Scientist: What is the target, and where does the binder sit?

Colleague: It is a NIPSNAP family protein from Flavobacterium, possibly a single domain of it. The binder, a nanobody, covers a patch where helices lie beside a strand. Both the complexes and the binding outcomes drawn from them are computed, not measured.

Scientist: Here is the target sequence: MITCHLKYVIDPYQLEVFEDYGKRWIKIVNRLGGQHHGYFMPSEGANNIAYALFSFPSFADYENYRKAMFSKDDKECVDAFKLAEDTRCIISYERTFLSPVFE

And the starting nanobody: EVQLVESGGGLVQPGGSLRLSCTASGMDLLRHDVGWYRQAPGNQRELAATILTTRQTVYADSVKGRFTISRDKNTVYLQMNSLKPEDTAVYYCHLETNFASGRFGEYWGQGTQVTVSS

Here is the predicted structure of the unmutated complex.
Amino acid sequence: MITCHLKYVIDPYQLEVFEDYGKRWIKIVNRLGGQHHGYFMPSEGANNIAYALFSFPSFADYENYRKAMFSKDDKECVDAFKLAEDTRCIISYERTFLSPVFE
Amino acid sequence: EVQLVESGGGLVQPGGSLRLSCTASGMDLLRHDVGWYRQAPGNQRELAATILTTRQTVYADSVKGRFTISRDKNTVYLQMNSLKPEDTAVYYCHLETNFASGRFGEYWGQGTQVTVSS
Repeated sequence: MITCHLKYVIDPYQLEVFEDYGKRWIKIVNRLGGQHHGYFMPSEGANNIAYALFSFPSFADYENYRKAMFSKDDKECVDAFKLAEDTRCIISYERTFLSPVFE
Repeated sequence: EVQLVESGGGLVQPGGSLRLSCTASGMDLLRHDVGWYRQAPGNQRELAATILTTRQTVYADSVKGRFTISRDKNTVYLQMNSLKPEDTAVYYCHLETNFASGRFGEYWGQGTQVTVSS
């Protein structure tokens, strides 16, 4: 089991668009064999930082997900990336891989 | 336009070593996830190694302990030691943007052939 942690720097004037992006990506990850743990929007404190976490059974499964997400044939992925590109709601992001502990 | 140019491939005997280099123009490699994928004849392209903006390194199980990825601002390297015939493939340099340039996407080099044969 491996967890991908995403830290997003987002445009604080585009929070509603980014929330839409996150809801789309939750569905995409779950469809493509992952387990999404949610998007975490700004609440108190900095208004431009958000996080997301999702897991796959193995890094090989994660890499298969990445191949599918870059596919021109996956309309949900194409539409989600176009939303973010057109609106510029995402300034940047970084990925980190974690070993999860669940009960 | 971003261009990725690989070098350092070639023919080597089993147990030998090669060092691949990939030079990027138009991008700061320290600010992007960069790495190496490989494709053997008849197979799909697979990850060999990547180094993330957080400096975390990820290796395919088949190359762990034998390959080492590193980078500087302009170049990403793959040191390949204890080479096996199974490592024979075209090796592609890969860069993933993180929206810093206003787009999400990936860039690929043209590939460099590595052949491990006695």

Numbering each chain sequentially, with no antibody scheme, what touches what?

Colleague: The binder's framework meets the target's F59, E63 and K67. D33 in CDR1 forms a salt bridge with target R95, and CDR2 covers target E94, R95 and F97. CDR3 runs along target Y93 and reaches helical residues including R66, F70 and F81.

Scientist: Is N98V/R103S, in CDR3, predicted to strengthen or weaken binding?

Colleague: It is predicted to strengthen it, and becomes the baseline. Valine keeps the backbone pairing and packing with target Y93, giving up asparagine's additional hydrogen bond, while position 103 still only grazes target E85. Target R66 trades binder E96 for framework Y37. Neither mutation can be credited alone.

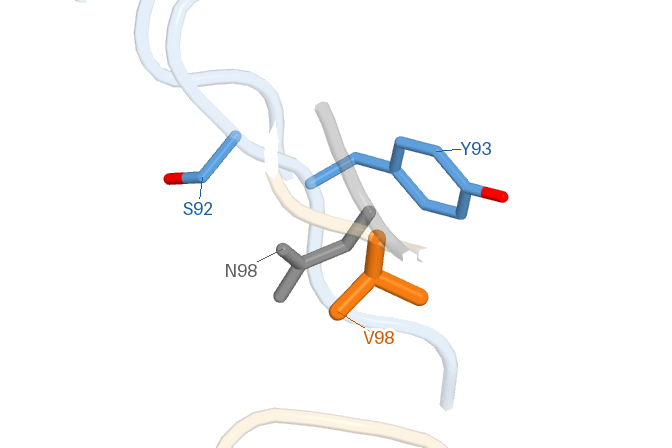
N98V beside target S92 and Y93, with the old side chain gray, the new one orange and target residues blue. Each close-up shows one of several predicted models, with close polar atoms joined by dashes; the text goes by what most predictions agree on, which may be fewer bonds.

Scientist: Is D33N/V98P predicted to be beneficial, detrimental or neutral?

Colleague: Strongly detrimental, with no reliable placement of the binder. Asparagine removes the charge facing target R95, and proline lacks the backbone NH for pairing with a strand, here at target Y93. Either could be responsible.

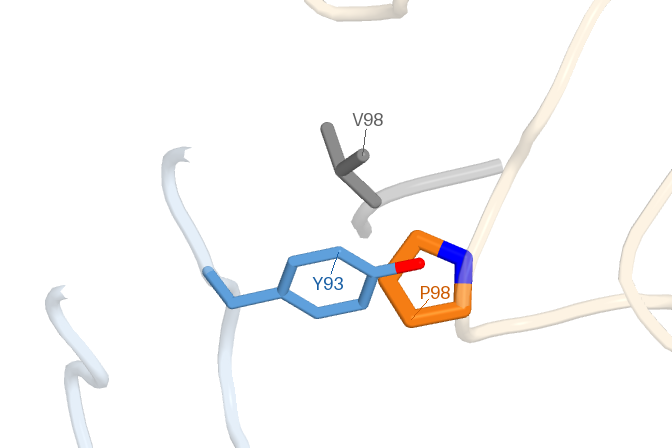
V98P near target Y93, with the variant laid onto the earlier pose.

Scientist: Would you expect T97V/F99Y/G105T, all in CDR3, to destabilise the complex?

Colleague: Yes, it is likely much less stable. The binder shifts: position 97 loses its backbone hydrogen bond to target Y93, Y99 leaves target S92 and just brushes Y93, and T105 has no lasting contact. The baseline stays.

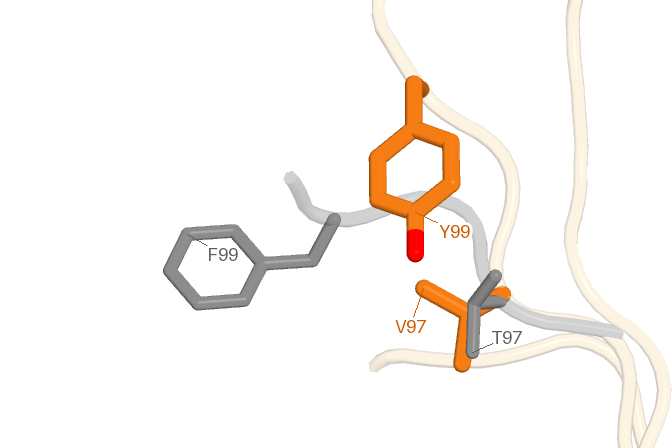
F99Y and T97V, with the old binder laid onto the new pose.

Scientist: With V58L/S103Y, would the complex be more or less stable?

Colleague: Less stable, by prediction. L58 in CDR2 covers target F59 and F97 as valine does, and Y103 now rests against target E85. However, binder Y37 and H94 lose their hydrogen bonds to target R66, which may outweigh the gains.

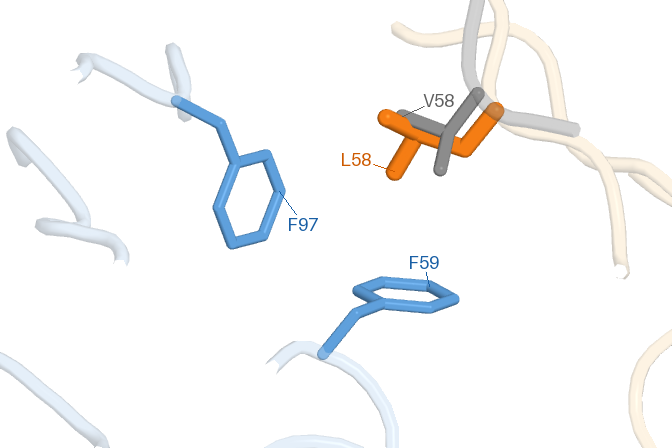
V58L beside target F59 and F97.

Scientist: Is T54S, in CDR2, predicted to strengthen or weaken binding?

Colleague: Predicted binding strengthens, and this becomes the baseline. Serine stays against target E94 and adds a hydrogen bond to the backbone of target R95. Shedding threonine's methyl group probably lets the hydroxyl approach the strand more easily.

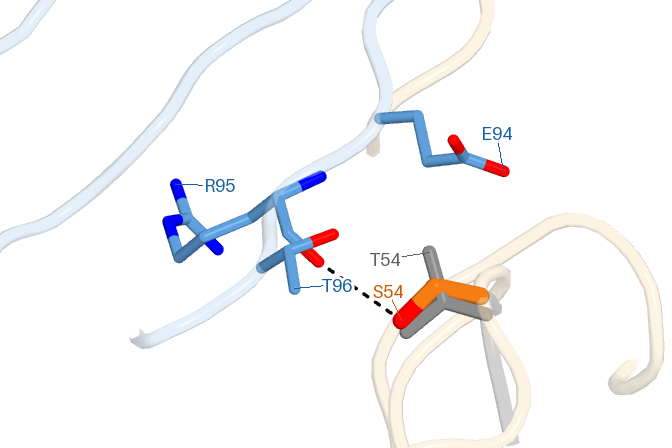
T54S beside target E94, R95 and T96.

Scientist: Which label fits L52E/G105Y: beneficial, detrimental or neutral?

Colleague: Highly detrimental in the prediction, which finds no convincing bound arrangement. Glutamate puts a charge where leucine lies against target R95 and F97, and tyrosine adds bulk near target F70. This trial cannot separate the two.

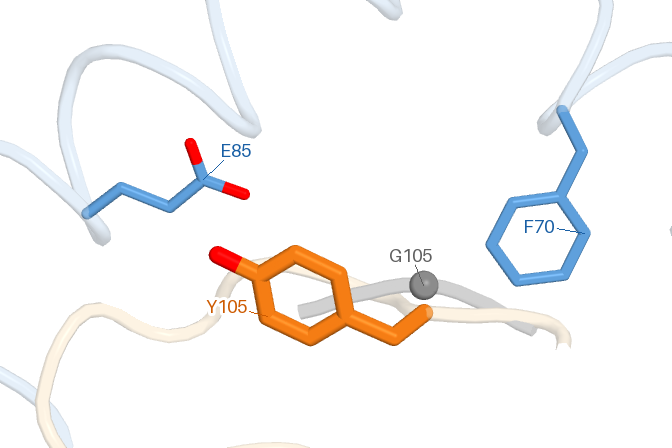
G105Y near target F70 and E85, with the variant laid onto the earlier pose.

Scientist: Would you expect T97A/F99V/S103L to destabilise the complex?

Colleague: No, stability likely stays about the same, and the baseline is kept. A97 preserves the hydrogen bond to target Y93, which uses the binder's backbone. V99 only skims target I91 and S92, and L103 loses touch with target E85. The replaced side chains may contribute little, unless the effects cancel.

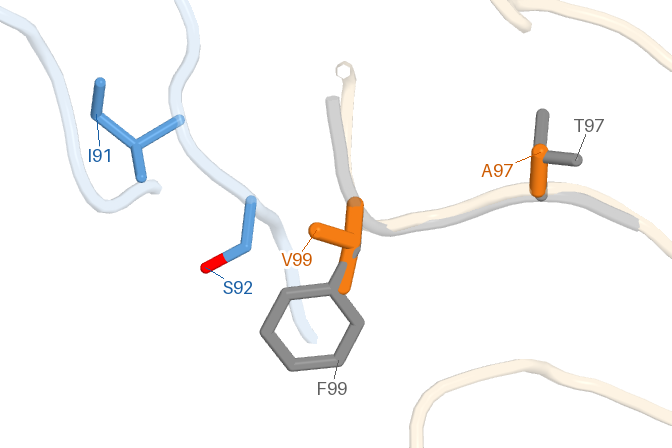
F99V and T97A, with target I91 and S92.

Scientist: If T97V/V98M/F99W goes in, is the complex more or less stable?

Colleague: More stable, as modelled, and all three carry forward. Positions 97 and 98 give up their backbone hydrogen bonds to target Y93. In exchange, flexible M98 reaches the hydrophobic cluster of target M69, F70, F81 and Y93, while the broad ring of W99 lies along target I90 through Y93. Binder T53 and S54 also gain hydrogen bonds to the strand. Better nonpolar burial plausibly explains the result, though no mutation is isolated.

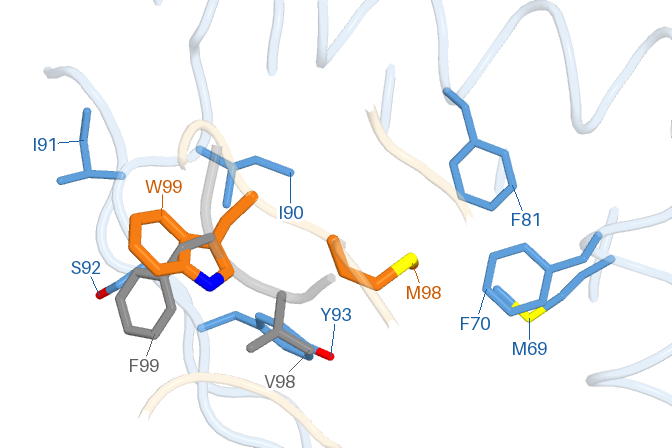
V98M and F99W among target M69, F70, F81 and I90 through Y93, with the old binder laid onto the new pose.

Scientist: Does T53I, in CDR2, strengthen or weaken predicted binding?

Colleague: It weakens predicted binding sharply. Isoleucine touches target E94, but the hydrogen bond to the backbone of target R95 disappears, as does binder L52's packing on that arginine. This spot seems to favor a small polar group.

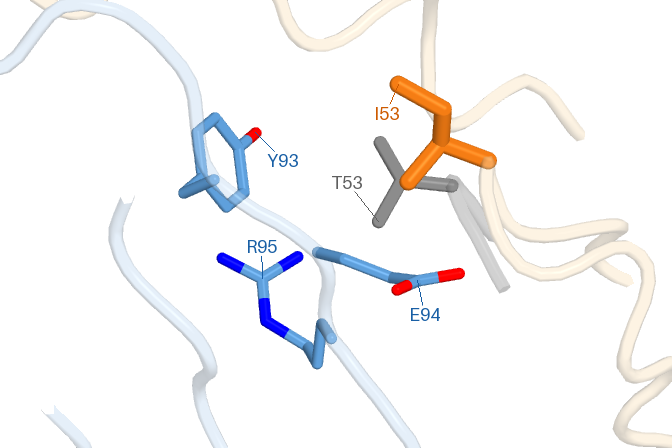
T53I beside target Y93, E94 and R95.

Scientist: How would you label G105R?

Colleague: Predicted to be very detrimental. Arginine merely grazes target F70 and E85, while binder M98 leaves target M69, F70 and F81 for I90 and S92. Glycine may permit a loop shape that keeps the methionine seated.

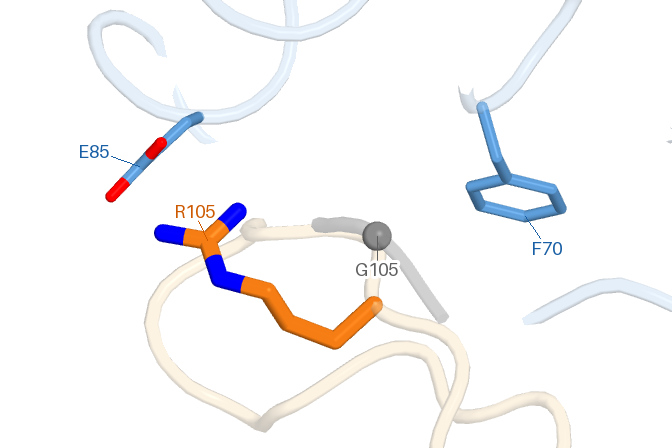
G105R beside target F70 and E85.

Scientist: Would D33P be expected to destabilise the complex?

Colleague: Yes, it is likely destabilised greatly. Proline leans on target Y93 but cannot form the salt bridge with target R95. Nonpolar contact appears to be a poor substitute for that charge pair.

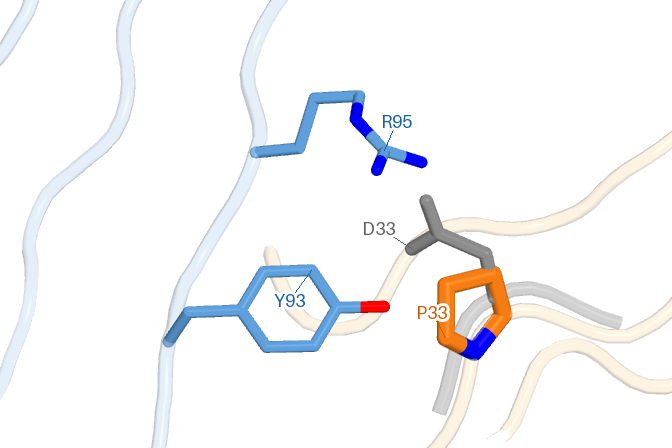
D33P beside target Y93 and R95.

Scientist: Would R31H/L52S/F104Y, one mutation in each CDR, make the complex more or less stable?

Colleague: Far less stable, by prediction. H31 loses a faint contact with target I91. S52 hydrogen-bonds to the backbone of target R95 but forfeits leucine's packing on R95 and F97. Y104 keeps target F81, A84 and E85 and loses I90. Reduced hydrophobic contact is a possible cause, but the blame cannot be divided.

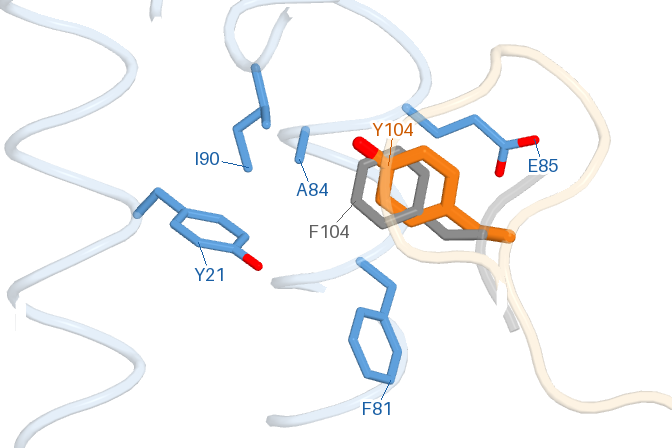
F104Y among target Y21, F81, A84, E85 and I90.

Scientist: Is D33H/Q56F predicted to strengthen or weaken binding?

Colleague: Predicted to weaken it severely, leaving no trustworthy pose to inspect. Histidine removes the negative charge facing target R95, and phenylalanine in CDR2 cannot supply glutamine's hydrogen bond to the backbone of target F97. Both losses could matter.

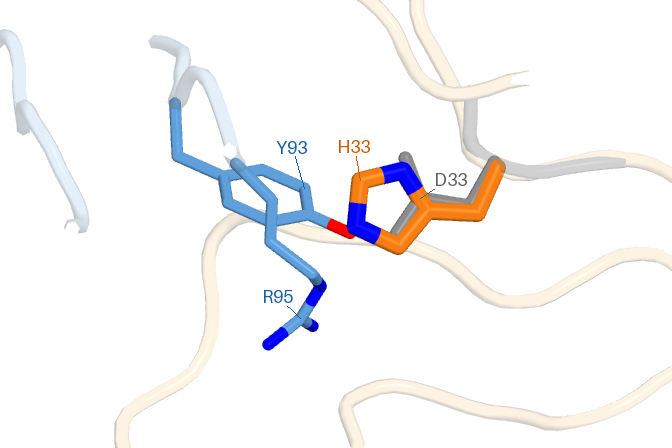
D33H near target Y93 and R95, with the variant laid onto the earlier pose.

Scientist: Is S54T/W99F beneficial, detrimental or neutral?

Colleague: Strongly detrimental, as computed. Both positions return to their starting residues. T54 still touches target E94 but loses the hydrogen bonds to R95 and T96, and F99 makes no steady contact where tryptophan covers the strand. That agrees with the earlier trials introducing serine and tryptophan.

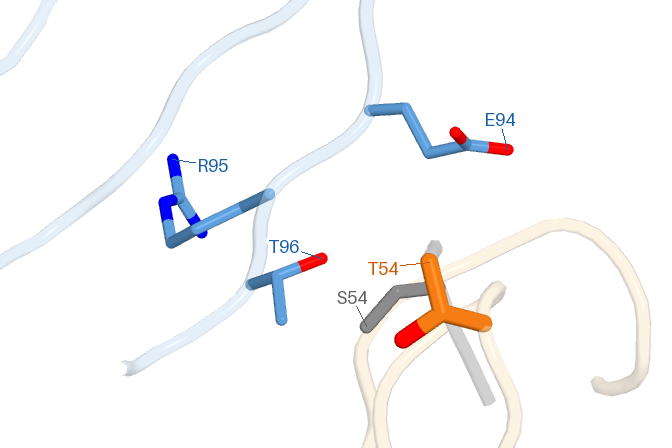
S54T beside target E94, R95 and T96.

Scientist: Would you expect S54K/E106I to destabilise the complex?

Colleague: Yes, a large loss is predicted, and the binder cannot be placed with confidence. Lysine may be too long for serine's place against the strand, while isoleucine removes the salt bridge that CDR3's E106 makes with target R66 in the baseline.

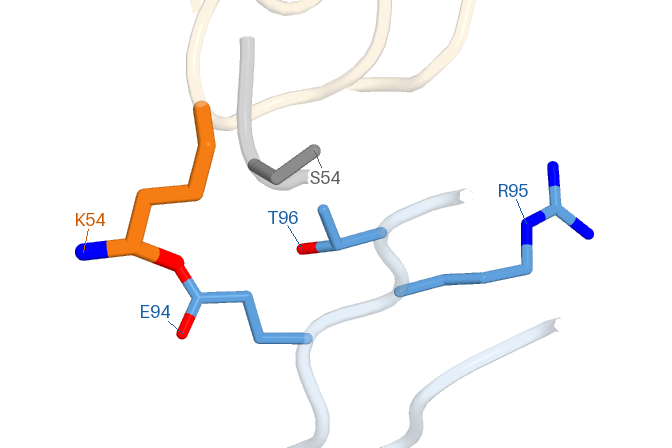
S54K near target E94, R95 and T96, with the variant laid onto the earlier pose.

Scientist: With D33E, would the complex be more or less stable?

Colleague: Much less stable in the model, although the salt bridge with target R95 survives. Binder M98 loses target M69, F70 and F81, so the longer acid may push the interface out of register. Charge alone seems insufficient here.

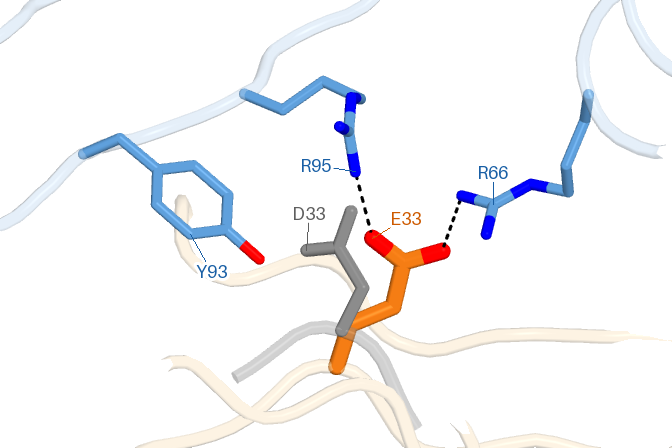
D33E with target R66, Y93 and R95.

Scientist: Is E106I alone predicted to strengthen or weaken binding?

Colleague: Predicted to weaken it greatly. Isoleucine still lies against target F70 but cannot pair with target R66, which turns to binder E96 and lets go of Y37. The acid at 106 probably helps organise that polar network.

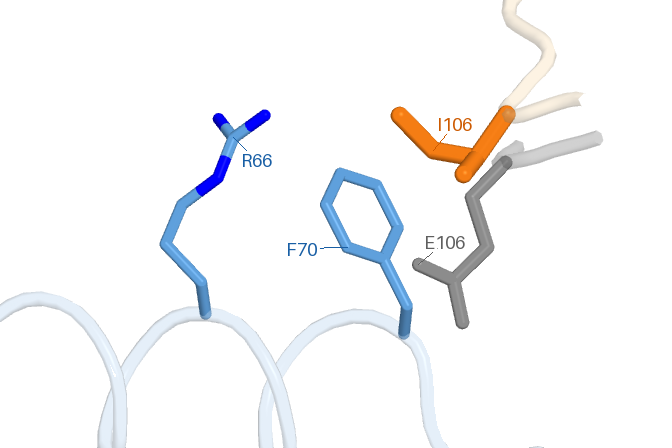
E106I beside target R66 and F70.

Scientist: What label does G105Y get on its own?

Colleague: Highly detrimental, by prediction. Tyrosine hardly engages target F70, and binder M98 again moves from the helical cluster toward the strand. The resemblance to G105R suggests that a large side chain here disturbs the loop.

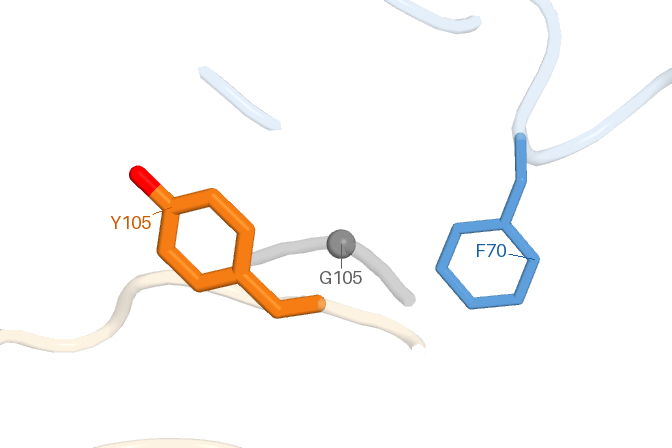
G105Y beside target F70.

Scientist: Which design comes out best overall?

Colleague: The one carrying T54S/T97V/N98M/F99W/R103S relative to the start. It is predicted to bind far better, with a confidently modelled interface.

Its sequence is: EVQLVESGGGLVQPGGSLRLSCTASGMDLLRHDVGWYRQAPGNQRELAATILTSRQTVYADSVKGRFTISRDKNTVYLQMNSLKPEDTAVYYCHLEVMWASGSFGEYWGQGTQVTVSS

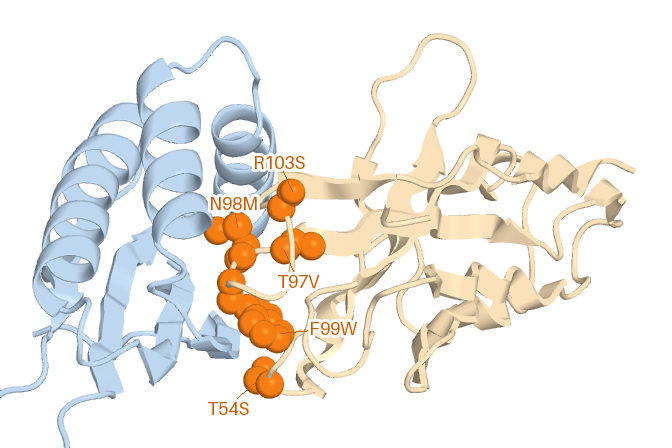
The whole final complex, with the target pale blue, the binder pale orange and side chains that differ from the start as orange spheres.

Scientist: So what does this target want from a binder?

Colleague: The predictions favor large hydrophobic side chains in CDR3: M98 in the target's M69, F70, F81 and Y93 cluster, together with W99 along the strand and F104 against target F81 and A84. They favor two well-placed acids, a short D33 for target R95 and E106 for target R66. In CDR2, they favor small hydroxyl residues at 53 and 54 for hydrogen bonding to the strand, with L52 and Q56 against target F97, though those two are only changed alongside other mutations.

They argue against removing those acids, lengthening D33, or enlarging positions 53 and 54. They also favor keeping G105, which scarcely touches the target yet appears to let the rest of CDR3 fit.